Biochemist: The target is a protein-tyrosine-phosphatase from Bacteroidota: MKILMVCLGNICRSPLAEGILKDKVRKAGLDWEVDSAGTLGRNEGCAPHKFSQKVALDNGLDIGEARCRYFTKEDMKNFDKIYVMDDENYLDVKRISGNNWDSGKVDLILNELYPGEDRIVPDPWYGGEEGFRKVYETLDQACDAIIKKYAAGMHVV

The starting binder is a nanobody, numbered sequentially rather than by an antibody scheme: QVQLQESGGGLVQAGGSLRLSCAASGSTSSIVRMGWYRQAPGKEREFVATIMSVGIANYADSVKGRFTISRDNAKNTVYLQMNSLKPEDTAVYYCAVRARGSIPDDTGFAYWGQGTQVTVSS

Computed backbone of the complex, before any changes:
């Protein structure tokens, strides 16, 4: 299974979600591929935000080798599931995907915790380090739900 | 900034219908999502329905099949058509909106209306 995590800049939220899910996939003995991307190309080649790296390290995860990349319409073909962090990301992924758009592949990540509520993971950019800890906790719970849902043999339509 | 005004609430018999409206004003060109929450006395505010600017809608299980959310982009207005009303639908109904770049609360919305009372008698 190939899973892509998407946010705006690919420096705060989606690299953290990628790192969390990769660790859970490895610990569960799954052969899933996990990656991340951003809808804003401005940050291409950048490392994750220092507070994302710090909160990950505090939880035993090293995401320091991750590098920001732009989401492209080819990602719609290459991945089985695409999780966006917020409603702006959803709209931007749809726009960028164009003719490759497949609504069956894309969902707000928090719908794994709150089905159908379309809740969002706030961008912690303008919050302090505590905002990044809250984002980590939320993403950790969502990634647990993703593992539980797809590792239990639930069929994907 | 976005300001929200709900209307259309009232008293209705069980099995009846109501249509709620919520008009958005201010900086409305950037609205990405609109929705409805409700709060019964002594209970926490609960999700009812949401609709994205591209028309994709989602509903709480308790209202699915009975309630319909829709939006009129020209009027910057969201509607909640409530059919087959039950006494347990009695609550204050709140409109909510998320605009691009706004700082959301825990529900993911940034702007809230004052609420409109819906009372369903048996």

Where do they meet?

Structural biologist: At a site formed by the target's helical residues Asp87, Glu88, Tyr90, Leu91 and Lys94, strand residue Leu108, and the loop from Gly116 to Ile120. It mixes acidic and hydrophobic surfaces. Every structure and binding verdict here is computed, not measured.

Biochemist: We mutate only the binder, comparing each design with the incumbent, the best so far. What do p.Arg33Thr, p.Asn58His and p.Thr107Trp do, one in each CDR?

Structural biologist: Predicted binding is weaker. Originally, Arg33 forms a salt bridge with target Asp87 and hydrogen-bonds to Asp118's backbone, Asn58 also hydrogen-bonds to Asp118, and Thr107 grazes Arg119. The variant has no reliable pose, and blame cannot be divided.

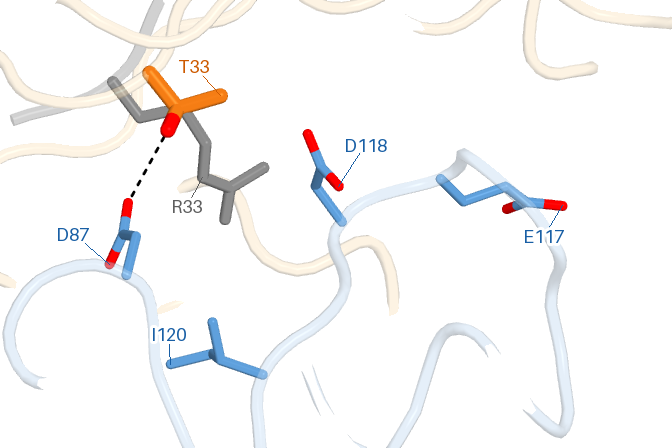
The p.Arg33Thr mutation near target Asp87, Asp118 and Ile120, with the old side chain gray, the new one orange and target residues blue. In every panel, a dashed line is a polar contact in that particular model; the text follows the consensus of the predictions, so the two can differ.

Biochemist: And p.Arg33Leu alone, in CDR1?

Structural biologist: It scores far below the incumbent, with no dependable placement. Leucine offers neither charge nor side-chain hydrogen bonds, so it probably suits the space between target Asp87 and Asp118 poorly.

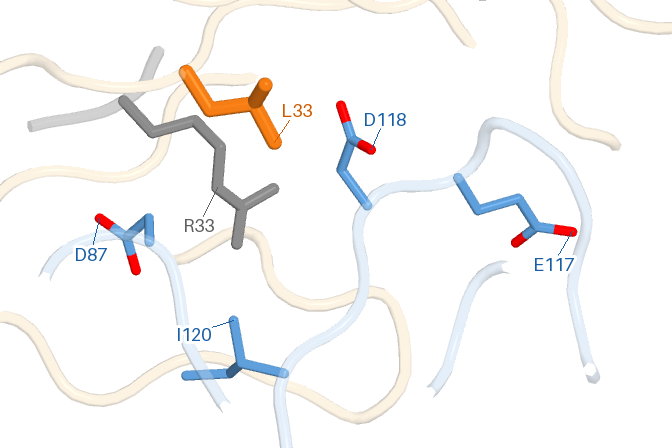
The p.Arg33Leu mutation beside target Asp87 and Asp118.

Biochemist: What about p.Ser53Gly in CDR2?

Structural biologist: The calculation disfavors it, and the pose becomes uncertain. Ser53 only brushes target Leu91, so contacts explain little; glycine might loosen the loop.

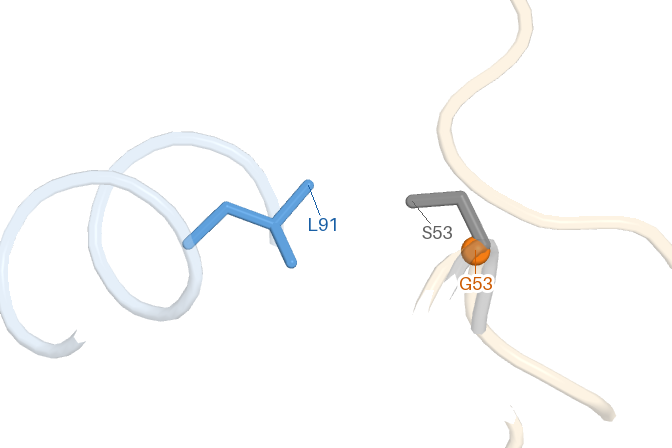
The p.Ser53Gly mutation near target Leu91.

Biochemist: How does p.Arg98Lys fare in CDR3?

Structural biologist: It is predicted to weaken binding greatly. Arg98 forms salt bridges with target Asp87 and Glu88 and lies against Ile120, whereas lysine yields no trustworthy pose. Charge alone seems insufficient; arginine's reach and broad guanidinium group may matter.

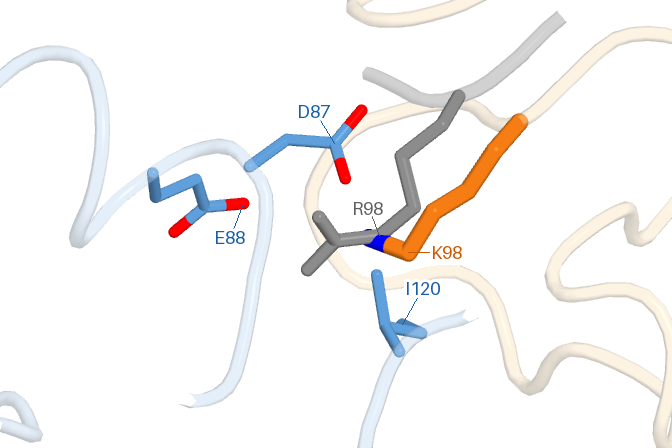
The p.Arg98Lys mutation with target Asp87, Glu88 and Ile120.

Biochemist: Further along CDR3, p.Pro104Ser?

Structural biologist: Predicted binding is essentially unchanged, so the incumbent stays. Proline rests on target Ile120 and Pro122, which serine merely skims. Binder Asp106 gains a salt bridge to Arg119 and a backbone hydrogen bond to Ile120, perhaps offsetting that and contacts lost by binder Arg98 and Arg100.

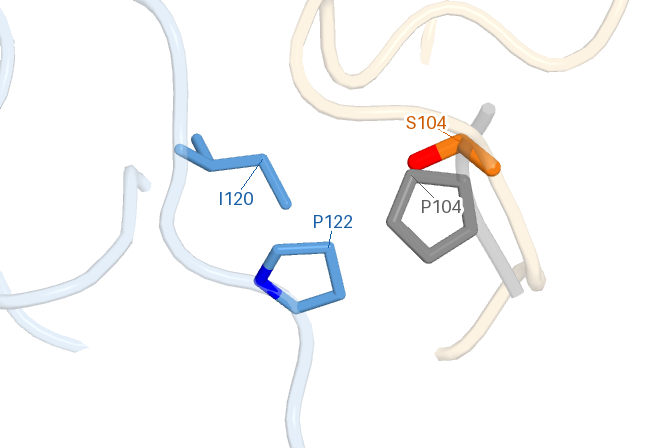
The p.Pro104Ser mutation beside target Ile120 and Pro122.

Biochemist: And p.Arg100Trp, in the same loop?

Structural biologist: The predicted effect is negative. Tryptophan lies against target Glu88 and Leu91 but gives up arginine's salt bridges to Glu88 and Asp92. Binder Val32 also leaves Leu91, and Arg98 leaves Ile120. An uncharged ring apparently compensates poorly on this acidic patch.

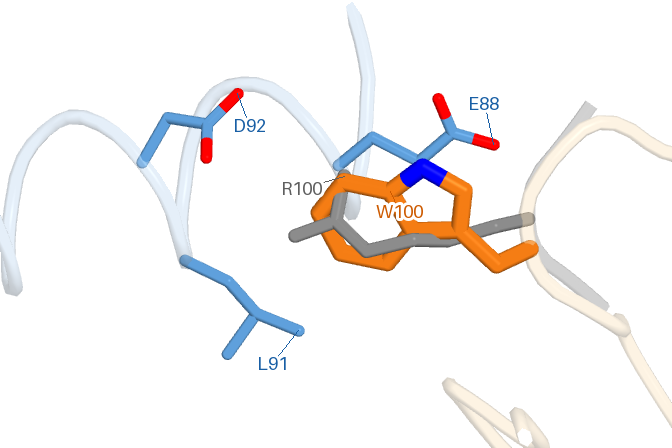
The p.Arg100Trp mutation with target Glu88, Leu91 and Asp92.

Biochemist: What happens with p.Arg33Tyr, p.Asn58Leu and p.Ser102Pro?

Structural biologist: Predicted binding is much weaker, and no pose is convincing. Both Arg33 and Asn58 lose the groups that hydrogen-bond to target Asp118, a plausible cause. Ser102 has no stable contact, though proline could reshape CDR3.

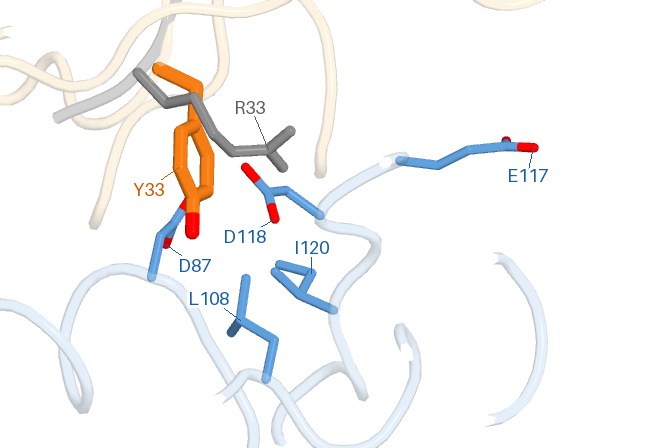
The p.Arg33Tyr mutation, laid onto the earlier design's pose, near target Asp87, Leu108 and Asp118.

Biochemist: Suppose CDR3 takes p.Ile103Ser, p.Pro104Gly and p.Asp105Ser?

Structural biologist: That design scores below the incumbent. Position 103 stays clear of the target, Gly104 retains only a trace of proline's contact, and Ser105 now grazes target Ile120 and Pro122. Binder Arg98 loses Ile120, while Arg33 swaps its backbone hydrogen bond with Asp118 for a salt bridge. No single mutation can be blamed.

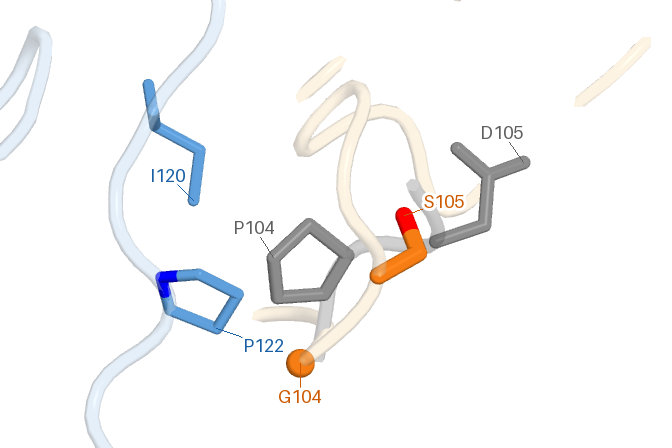
The p.Pro104Gly and p.Asp105Ser mutations near target Ile120 and Pro122.

Biochemist: What of p.Val54Ile in CDR2, with p.Arg100Lys and p.Gly101Ala in CDR3?

Structural biologist: Predicted binding is stronger, and all three carry forward in the new incumbent. The larger Ile54 keeps target Leu91 and adds Lys94. Lys100 touches Glu88 without arginine's salt bridges, and Ala101 loses glycine's backbone hydrogen bond to it. Elsewhere, binder Met52 reaches Asp87, Val32 leaves Leu91, and Arg33 trades its backbone hydrogen bond with Asp118 for a salt bridge. The credit belongs to the set.

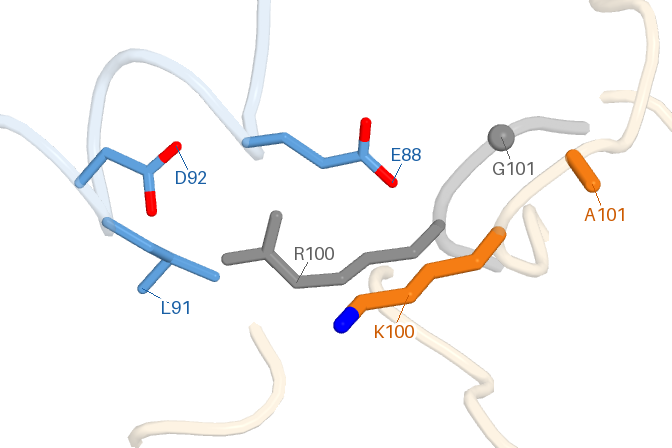
The p.Arg100Lys and p.Gly101Ala mutations with target Glu88, Leu91 and Asp92.

Biochemist: From there, what does the reversal p.Lys100Arg do?

Structural biologist: It is strongly disfavored by the calculation. Arginine keeps the contact with target Glu88 and even restores that salt bridge, so the contacts don't explain the drop. It does isolate a preference for lysine in this background.

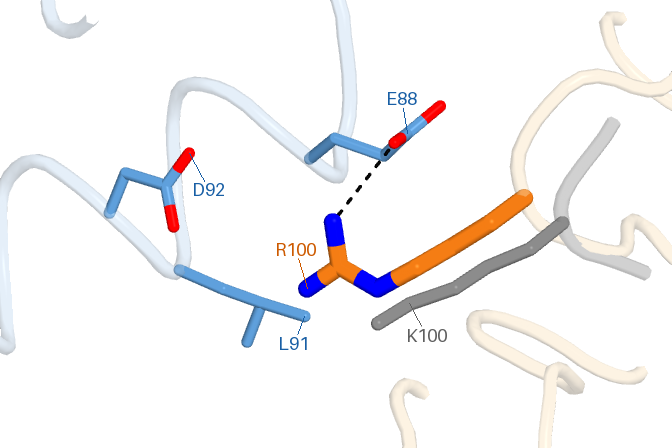
The p.Lys100Arg mutation near target Glu88, Leu91 and Asp92.

Biochemist: How about p.Arg33Gly, p.Arg98Leu and p.Lys100Thr?

Structural biologist: The predicted effect is sharply negative, with no credible pose. The design removes positive charges facing target Asp87, Glu88 and Asp118, probably leaving those carboxylates short of partners.

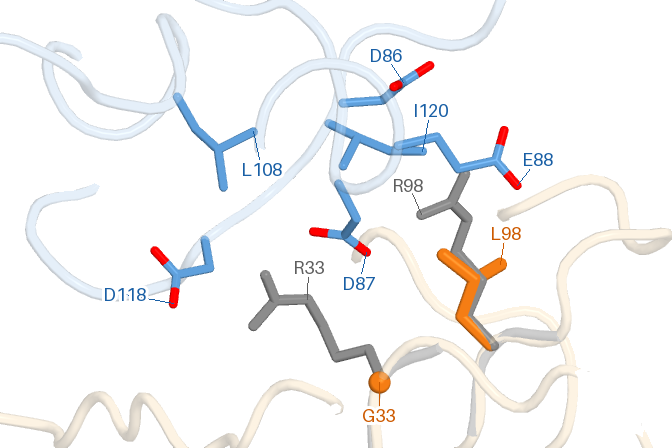
The p.Arg98Leu and p.Arg33Gly mutations, laid onto the earlier design's pose, with target Asp87, Glu88, Asp118 and Ile120.

Biochemist: And p.Arg33Gly and p.Lys100Thr with p.Ser53Glu instead?

Structural biologist: This also scores far below the incumbent and cannot be placed reliably. Keeping binder Arg98 is not enough. Besides the lost cations, glutamate near target Leu91 may bring unwelcome charge toward an acidic site.

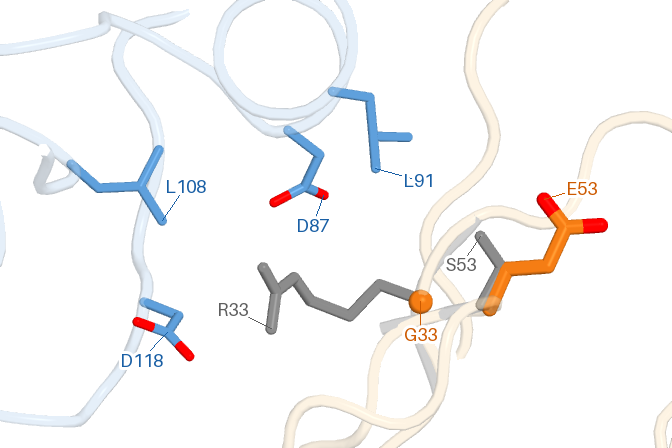
The p.Arg33Gly and p.Ser53Glu mutations, laid onto the earlier design's pose, near target Asp87, Leu91 and Asp118.

Biochemist: What does p.Lys100Leu do by itself?

Structural biologist: It is predicted to weaken binding markedly, leaving the pose unresolved. Lysine lies against target Glu88, where a branched hydrocarbon is presumably a poor match. Since arginine also falls short, shape likely matters alongside charge.

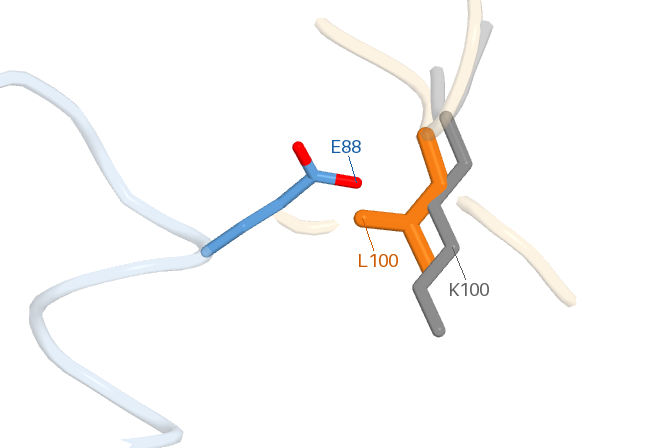
The p.Lys100Leu mutation beside target Glu88.

Biochemist: Back in CDR2, p.Ile54Thr?

Structural biologist: Predicted binding is far weaker. Threonine still meets target Leu91 but loses Lys94, and binder Arg33 reverts from a salt bridge to a backbone hydrogen bond with Asp118. Isoleucine's larger nonpolar surface probably suits leucine and lysine's hydrocarbon stem better.

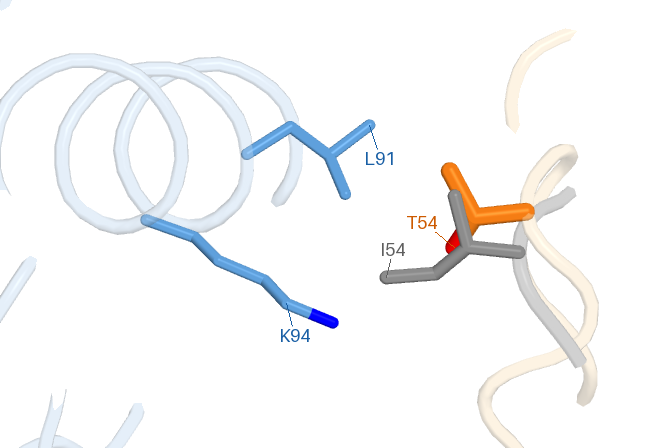
The p.Ile54Thr mutation with target Leu91 and Lys94.

Biochemist: What about p.Arg33Gln, p.Ser53Arg and p.Pro104Lys?

Structural biologist: The calculation heavily disfavors them, and no firm pose emerges. Glutamine cannot form Arg33's salt bridges to target Asp87 and Asp118. New cations at positions near Leu91 and Ile120 do not compensate, which suggests that the location of charge matters.

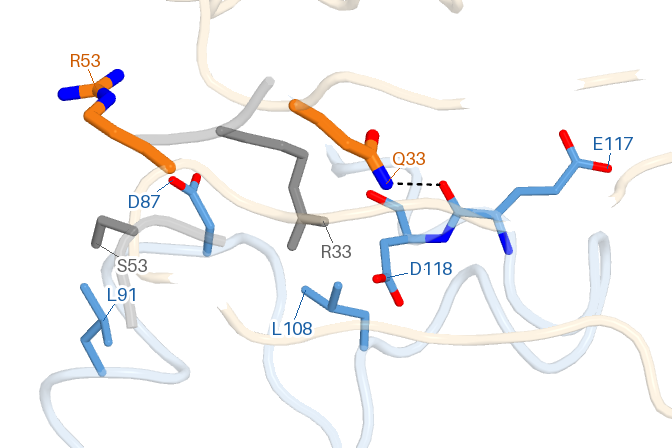
The p.Arg33Gln and p.Ser53Arg mutations near target Asp87, Leu91 and Asp118.

Biochemist: And p.Pro104Gly alone?

Structural biologist: The predicted effect is positive, making this the incumbent. Glycine gives up proline's contact with target Ile120 and has no lasting contact itself. Binder Thr50 now hydrogen-bonds to Asp118 instead of simply resting against it, while Arg98 loses packing against Asp87 but keeps the salt bridge. A freer CDR3 may let the interface settle, although the earlier design containing Gly104, with different neighbors, scores below its incumbent.

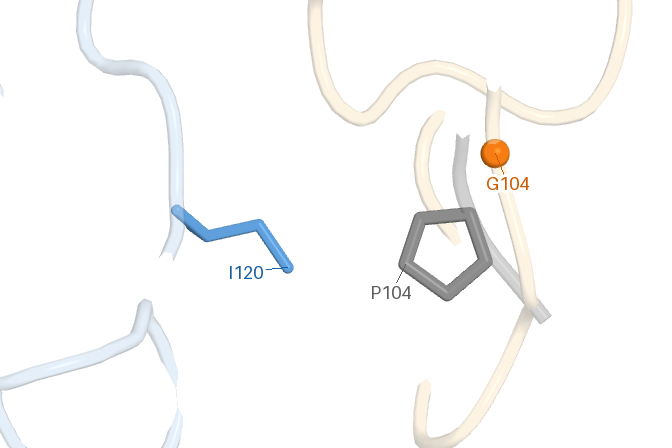
The p.Pro104Gly mutation near target Ile120.

Biochemist: How does p.Arg33Tyr fare on that background?

Structural biologist: It scores far below the incumbent, with no reliable placement. Tyrosine can donate a hydrogen bond, but its neutral ring presumably cannot replace a cation bridging target Asp87 and Asp118.

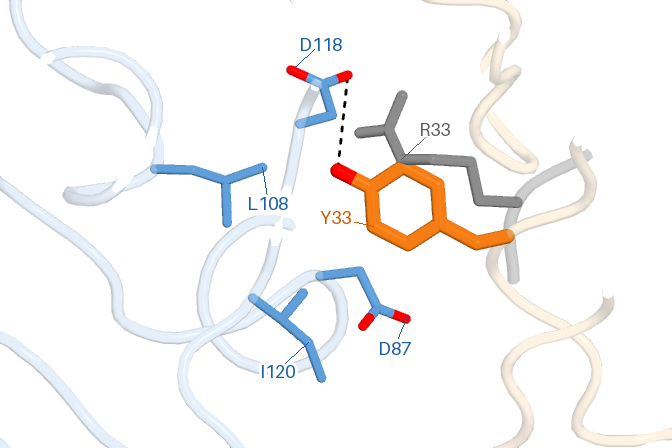
The p.Arg33Tyr mutation with target Asp87, Leu108, Asp118 and Ile120.

Biochemist: Which design is best overall?

Structural biologist: The one carrying p.Val54Ile, p.Arg100Lys, p.Gly101Ala and p.Pro104Gly. Its predicted binding is much stronger than the starting design's, and its interface is modelled with confidence.

Its sequence is: QVQLQESGGGLVQAGGSLRLSCAASGSTSSIVRMGWYRQAPGKEREFVATIMSIGIANYADSVKGRFTISRDNAKNTVYLQMNSLKPEDTAVYYCAVRAKASIGDDTGFAYWGQGTQVTVSS

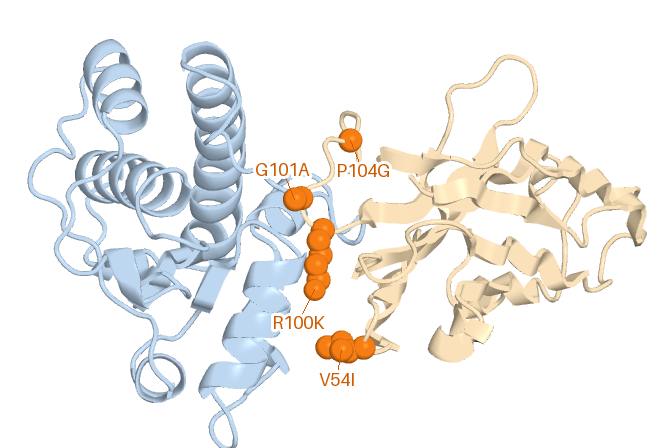
The whole final complex, with the target pale blue, the binder pale orange and side chains that differ from the start as orange spheres.

Biochemist: So what does this target want from a binder?

Structural biologist: The predictions favor precisely placed cations with hydrophobic packing alongside. Binder Arg33 bridges target Asp87 and Asp118, while Arg98 pairs with Asp87, hydrogen-bonds to Asp118's backbone and lies against Ile120. Against Glu88, position 100 does best with lysine in the improved background. Binder Thr50 and Asn58 supply small polar partners for Asp118, though neither is tested alone.

For packing, the predictions favor isoleucine over threonine at binder position 54, against target Leu91 and Lys94. Binder Met52 and Ile56 cover Tyr90, and framework Phe47 meets Gly116 and Glu117, although these positions are never varied. Position 104 needs no direct contact and favors glycine in this setting.

The calculations argue against replacing either Arg33 or Arg98, even with lysine at 98, against hydrophobic residues at 100, and against glycine at 53. They also show that an added salt bridge does not guarantee stronger predicted binding.